Designing a minibinder against MraZ

The chemical problem at this site on MraZ, a transcriptional regulator from Veillonellaceae, is that oily and aromatic side chains lie among charged ones. A binder has to displace water from that mixed surface without stranding buried charges.

Target sequence: MFMNEYSHTIDTKGRMILPAKFREELGESFILAPGLDSCLCIYPRERWDAMIEKLQKLPFTKKDVRQLRRYLIGKSTEMECDKQGRILIPAHLRTLAKLKKNARIIGTGSTIEIWSSEVLKEQETESQPIDELAESLDMPMDFDF

Starting binder, 63 residues: MSDEEAERLLARAARALEKGNPEQAIQLVVQVLFDIDEFSPSIVEQMERVLRAFFRRRRRRRR

Backbone model:
């Protein structure tokens, strides 16, 4: 399981150290993909493959399954660490997550999240769950009461 | 993941689509796909509705 959080920098080429404890748990290859709320997620290869297989078993139409698979795979990158334990974060994913120089790497149990340190600080300051707040404002607090 | 949690996430996904945030919507669907062990018929139906709405919006964008 992925636990703890770490801080690392991203170099000018987009490389970042992946903590050794996380590397040991991930195995040889893994998937980097967009996460929730402007982060990136690292998925163990086996867990990613199981999720894709689960999608194939759903009683959706084949078109919907094919479209979802294409969307997920198209935004994701299979990768490995280099010999120094670094991953290369592709530029389009760095832009999507607003990653510049400073990153936080957070274990969330089954996956790893990579955050911009600045984005994470902003979300911690806005710690009220925004969807709960929005639900309160949508329900009977509207001008219709 | 319980059915109640999955229903809540999928309701959030539907609202994200209506608010013009399709990327949040699809990520919430992915979270359900990743975390739920078995799919009740209710969850499958709800997820399919979100996915159909999501891909309807992409068809309108065409690019």
């Amino acid at each position: 399981m992925f636990m703890n959080e770490y801080s690392h920098t991203i170099d000018t080429k987009g490389r970042m150290i992946l903590p050794a404890k996380f590397r040991e748990e991930l195995g040889e290859s893994f998937i980097l993909a967009p996460g929730l709320d402007s982060c990136l997620c690292i998925y163990p290869r086996e867990r990613w493959d199981a999720m894709i297989e689960k999608l194939q078993k759903l009683p959706f139409t084949k078109k919907d399954v094919r479209q979802l698979r294409r969307y997920l795979i198209g935004k994701s990158t299979e990768m490995e660490c280099d010999k120094q334990g670094r991953i290369l974060i592709p530029a389009h994913l760095r832009t999507l997550a607003k990653l510049k120089k400073n990153a936080r790497i957070i274990g969330t149990g089954s996956t790893i999240e990579i955050w911009s340190s600045e984005v994470l600080k902003e979300q911690e300051t806005e710690s009220q769950p925004i969807d709960e707040l929005a639900e309160s404002l949508d329900m009977p607090m509207d001008f219709d009461f | 993941m319980s059915d109640e949690e999955a229903e809540r996430l999928l309701a959030r996904a539907a609202r994200a689509l209506e608010k013009g945030n399709p990327e949040q919507a699809i990520q919430l669907v992915v979270q359900v796909l990743f975390d739920i062990d078995e799919f009740s018929p209710s969850i499958v139906e709800q997820m399919e509705r979100v996915l159909r709405a999501f891909f309807r919006r992409r068809r309108r964008r065409r690019r």

Every structure, gain, loss and tie here is a computational estimate rather than a measurement. The binder initially meets the target through helices 2 and 3 and the loop between them. Each round mutates the best design so far, called the template.

1. The model suggests that tyrosine in place of Phe54, with methionine in place of Arg58, leaves affinity about where it was. Both original helix 3 residues lean on target Tyr71. The new tyrosine only grazes it and the methionine finds no lasting partner, while binder Leu33 picks up target Leu55, which may compensate. The template stays.

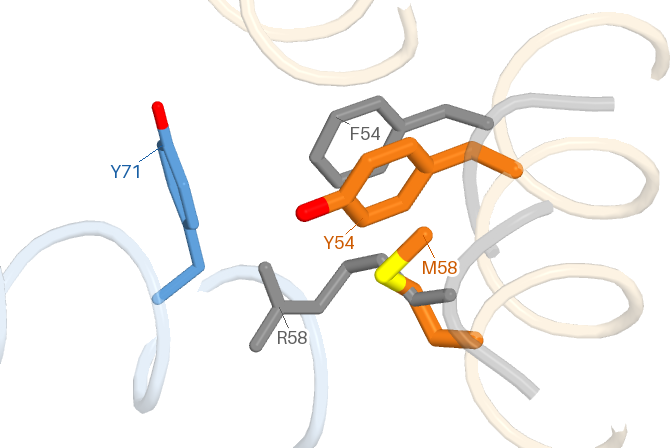
Tyrosine in place of Phe54 and methionine in place of Arg58 beside target Tyr71, with old side chains gray, new ones orange and target residues blue. Dashes in these pictures mark polar contacts in a single prediction; the text goes by what most predictions agree on, which may be fewer bonds.

2. With leucine in place of Gln27 and glutamine in place of Glu48, affinity is estimated to be higher than the template's. On helix 2, Leu27 keeps target Pro34 and Leu36, nonpolar neighbors that should suit it, but loses Gly35. On helix 3, Gln48 still rests on target Phe60 and no longer holds a negative charge near target Asp64. Either mutation could be responsible, and both carry forward.

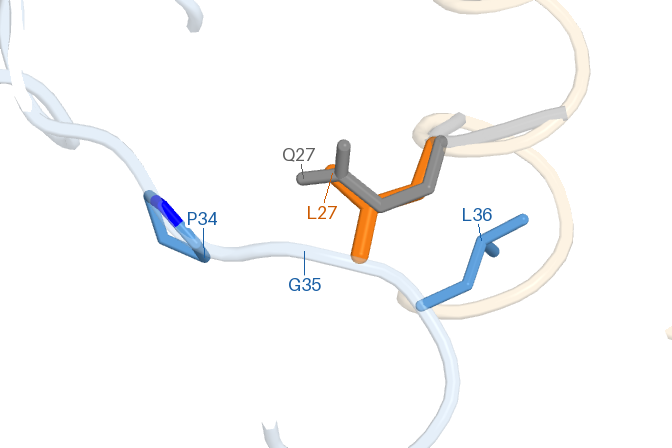
Leucine in place of Gln27, with target Pro34, Gly35 and Leu36.

3. Honestly, the mutant with histidine in place of Phe54 looks like a step backward in the prediction. The smaller, more polar ring loses hold of target Tyr71, as does binder Arg58, and binder Ile26 leaves target Leu68. Histidine probably supports this patch less well than phenylalanine or tyrosine, and Phe54 stays.

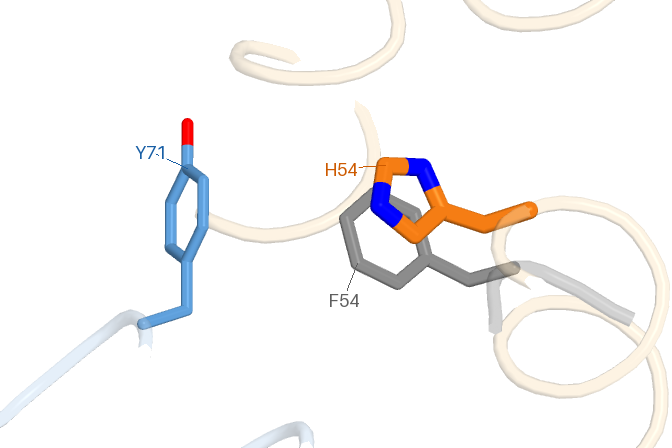
Histidine in place of Phe54, with target Tyr71.

4. Bearing tyrosine in place of Leu27 and glycine in place of Phe55, the binder is predicted to bind with much the same strength. Tyr27 adds target Gly35, while Gly55 gives up helix 3 packing against target Gln67, Leu68 and Tyr71. Elsewhere, hydrogen bonds form to target Ser110 and Pro59, and binder Arg52 loses its salt bridge to target Asp64. Gains and losses may cancel, and neither mutation is kept.

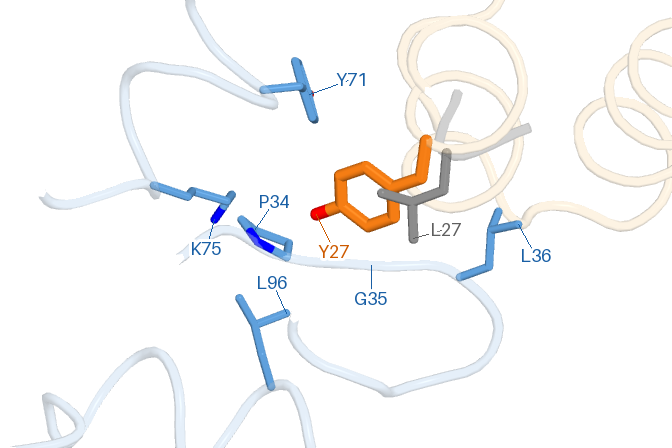
Tyrosine in place of Leu27, with target residues including Pro34, Gly35 and Leu36.

5. If serine is introduced in place of Val44, binding is expected to weaken. This helix 3 valine nestles against target Pro59 and Phe60, which serine merely brushes. A small hydroxyl side chain seems poor cover for such a greasy surface, and the template keeps valine.

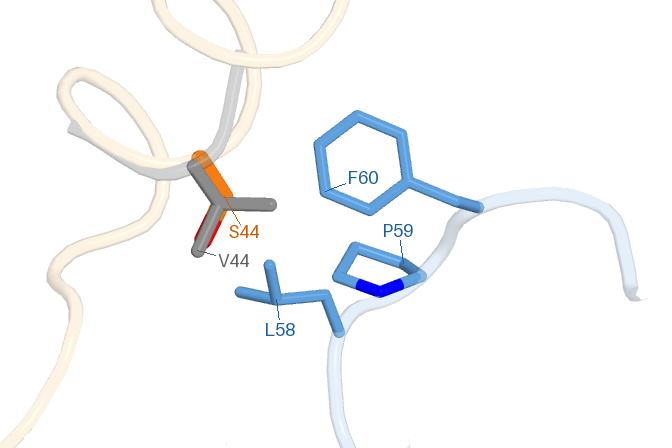
Serine in place of Val44, with target Leu58, Pro59 and Phe60.

6. If the binder gets tyrosine in place of both Phe39 and Gln48, the target is predicted to find it a far looser partner. In the template, loop residue Phe39 lies against target Lys54 and Leu58, and Gln48 against target Phe60. The variant cannot be placed reliably, so contacts cannot show which mutation is at fault. Both are dropped.

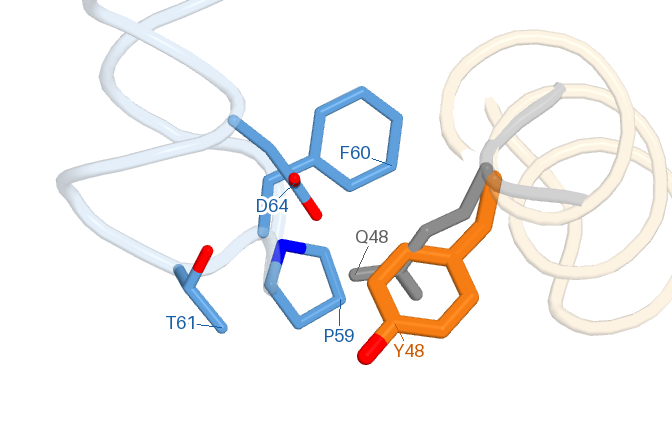
Tyrosine in place of Gln48, overlaid on the template's pose near target Pro59, Phe60, Thr61 and Asp64.

7. The model suggests that leucine in place of Ile36 leaves affinity higher than before. Either residue in this binder loop makes a backbone hydrogen bond to target Lys54, but neighboring Asp35 now gains a hydrogen bond to target Ser110. Moving the side chain's branch away from the backbone may let the loop settle better. This becomes the template.

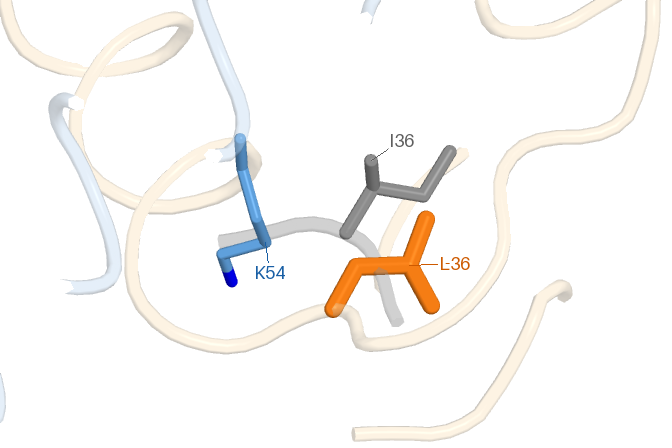
Leucine in place of binder Ile36, with target Lys54.

8. With valine in place of Phe34, affinity is estimated to be lower than the template's. From helix 2, the ring spans target Tyr43, Arg47, Met51, Ser110 and Thr111. Valine retains only Tyr43, Met51 and the backbone hydrogen bond to target Lys54. It is probably too short for the pocket, and is discarded.

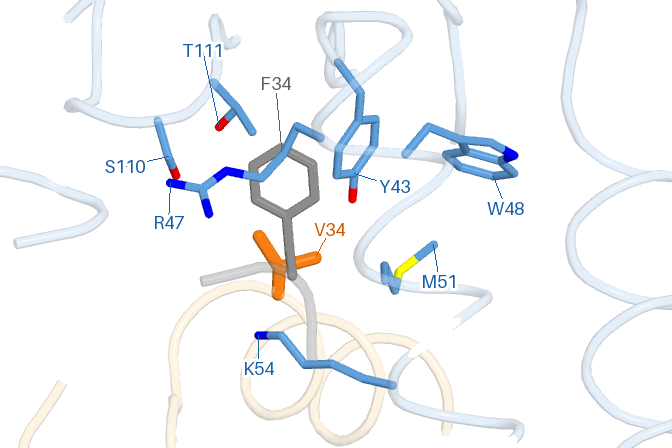
Valine in place of Phe34, with target residues including Tyr43, Arg47, Met51, Ser110 and Thr111.

9. Honestly, the mutant with isoleucine in place of Asn21 looks like a wash in the model. Neither side chain at this loop position has a persistent target partner, so the added hydrocarbon presumably has nothing to bury against. Asn21 remains.

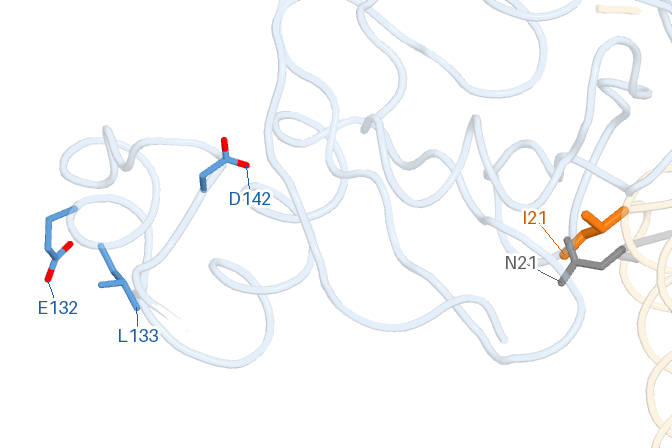
Isoleucine in place of Asn21, with target Glu132, Leu133 and Asp142.

10. Bearing arginine in place of Gln48, the binder has essentially unchanged predicted affinity. Arginine preserves the packing against target Phe60 but loses glutamine's hydrogen bond to the backbone of target Pro59. Despite its positive charge, it forms no salt bridge with target Asp64. The template keeps glutamine.

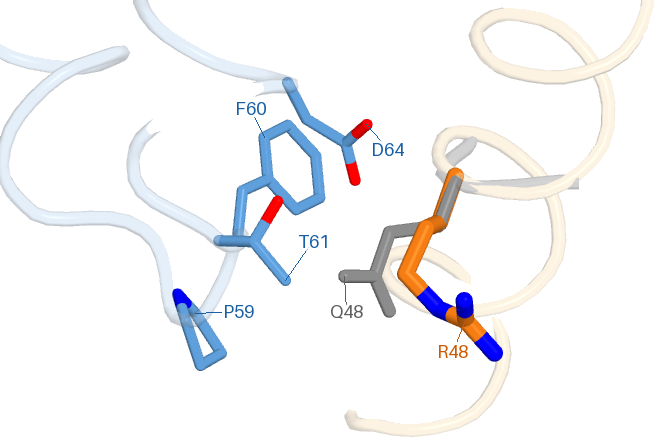
Arginine in place of Gln48, with target Pro59, Phe60, Thr61 and Asp64.

11. If phenylalanine is introduced in place of Leu27, binding is expected to weaken. The ring holds on to target Pro34 but trades target Leu36 for Leu72. Glutamine, leucine and tyrosine all reach target Leu36 from here, so losing that contact is a likelier cause than bulk alone. Leu27 stays.

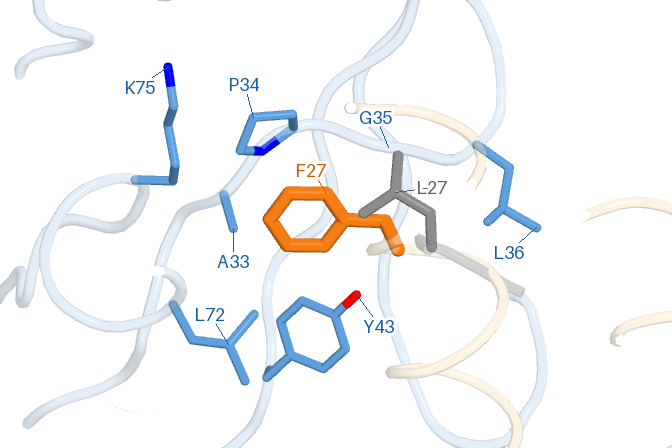
Phenylalanine in place of Leu27, with target residues including Pro34, Leu36 and Leu72.

12. If the binder gets arginine in place of Leu33 and glutamate in place of Gln48, the target is predicted to find it a much looser partner. Leu33, on helix 2, normally sits among target Met51, Lys54 and Leu55. No trustworthy complex emerges for the variant, so the cause is conjecture: arginine may force a charge into that largely oily patch, and glutamate may restore repulsion with target Asp64. Neither carries forward.

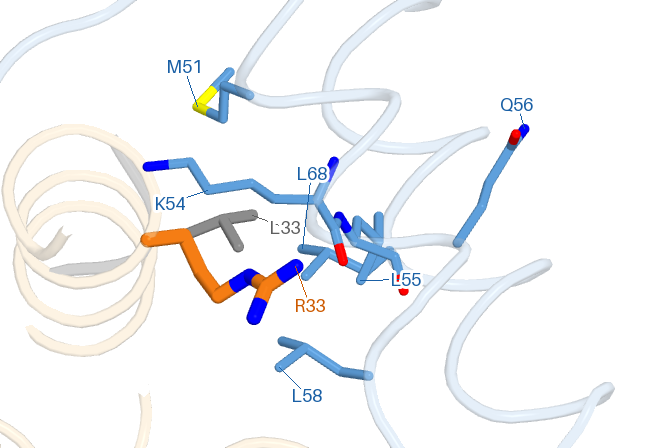
Arginine in place of Leu33, overlaid on the template's pose, with target residues including Met51, Lys54 and Leu55.

13. The model suggests that leucine in place of Val44 raises affinity. The longer side chain keeps target Pro59 and Phe60 and also reaches Leu58. Binder Gln48 gains a hydrogen bond to target Asp64, while binder Met47 slips off target Phe60. Taken with the serine result, this points to fuller nonpolar coverage paying off here. Leu44 joins the template.

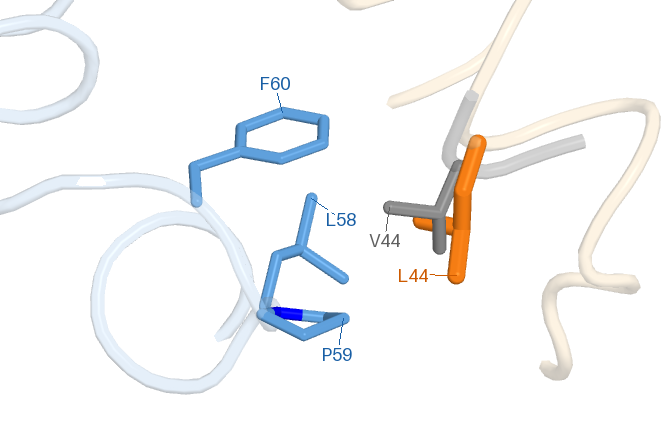
Leucine in place of Val44, with target Leu58, Pro59 and Phe60.

14. With isoleucine in place of Leu51, affinity is estimated to be higher than the template's. Both isomers reach from helix 3 to target Phe60 and Leu68, so the contacts do not explain the gain, though a closer shape match is possible. Ile51 is kept.

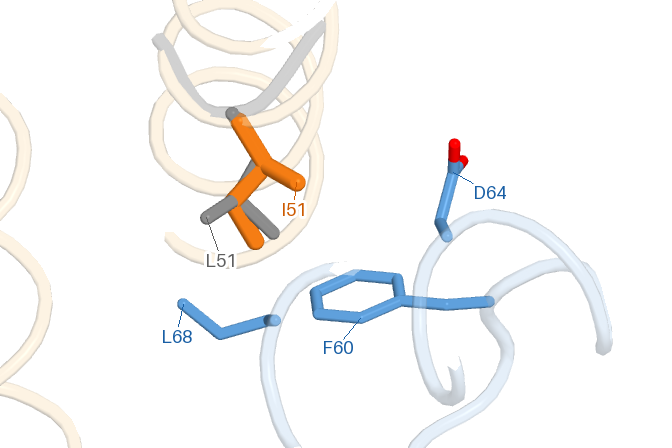
Isoleucine in place of Leu51, with target Phe60, Asp64 and Leu68.

15. Honestly, the mutant with glutamine in place of Leu28 and isoleucine in place of Val30 looks like a step backward as modelled. On helix 2, Gln28 still meets target Leu36, but brings a polar amide to it. Ile30 keeps target Leu72 and swaps Met51 for Tyr71, and binder Gln24 loses a hydrogen bond to target Asp37. The mutations' effects cannot be separated, and both are dropped.

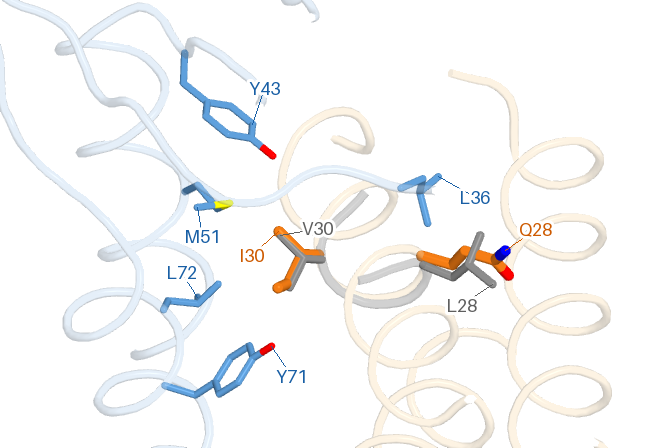
Isoleucine in place of Val30 and glutamine in place of Leu28, with target Leu36, Tyr43, Met51, Tyr71 and Leu72.

16. Bearing glycine in place of Ala13, the binder is computed to bind about as strongly as before. This helix 1 position has no stable target contact either way. Glycine generally loosens helices, and binder Asp35 does lose its salt bridge to target Arg47, but no clear penalty follows. Ala13 stays.

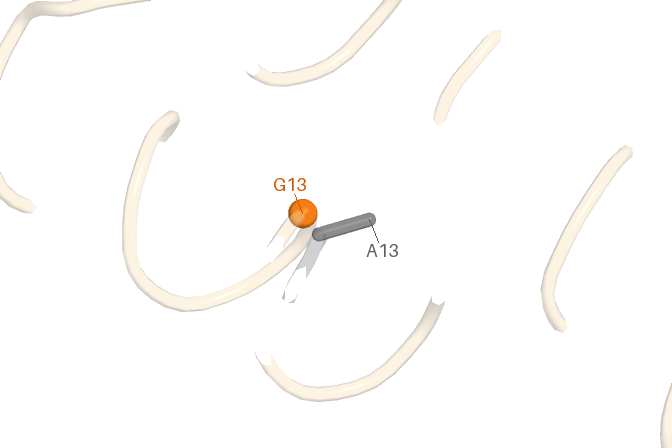
Glycine in place of Ala13, with no target residue near enough to draw.

17. If methionine is introduced in place of Phe34, binding is expected to stay about the same. Methionine keeps target Tyr43, Arg47, Met51 and the backbone bond to Lys54, exchanging Ser110 and Thr111 for Trp48. Binder Asp35 also loses its hydrogen bond to target Ser110. A long, flexible side chain apparently fills the pocket where valine cannot. The template is unchanged.

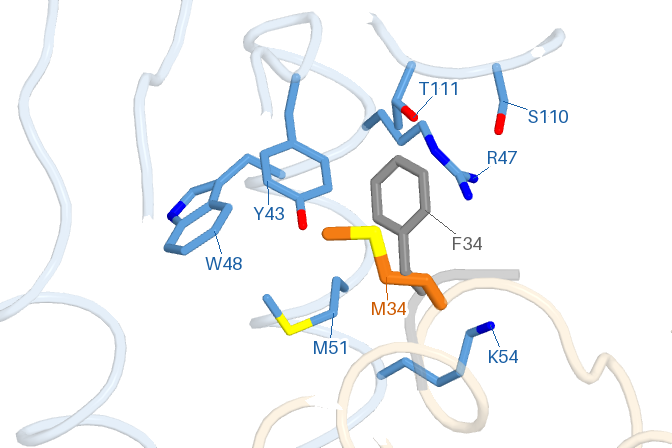
Methionine in place of Phe34, with target residues including Tyr43, Arg47, Trp48 and Met51.

The best design is the template from round 14, predicted to be far better than the start. It carries leucine in place of Gln27, Ile36 and Val44, glutamine in place of Glu48, and isoleucine in place of Leu51.

Final sequence: MSDEEAERLLARAARALEKGNPEQAILLVVQVLFDLDEFSPSILEQMQRVIRAFFRRRRRRRR

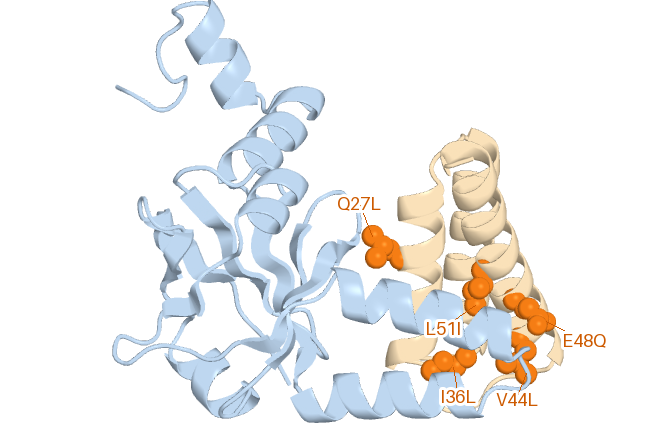
The final complex, with the target pale blue, the binder pale orange and side chains that differ from the start as orange spheres.

Against this target, the predictions favor a nonpolar face with carefully sized side chains. On binder helix 2, that means leucine at 27 against target Leu36 and a large hydrophobic residue at 34, phenylalanine or methionine, beside target Tyr43 and Met51. Binder Leu28, Val30 and Leu33 complete that face, although they are only tested in paired mutations. The binder's loop favors leucine at 36 and retains Phe39.

On helix 3, the predictions favor Leu44 over target Leu58, Pro59 and Phe60, Ile51 against target Phe60 and Leu68, and Phe54 beside target Tyr71. Glutamine or arginine suits binder position 48, near target Asp64. Modelled salt bridges from binder Asp35 to target Arg47 and from binder Arg52 to target Asp64 seem less critical, since each disappears in a variant that holds level.

The predictions argue against shrinking binder positions 34 or 44, and against histidine at 54 or phenylalanine at 27. Less certainly, they disfavor an acid at 48, a charge at 33, and tyrosine at 39 or 48, since each is judged alongside another mutation.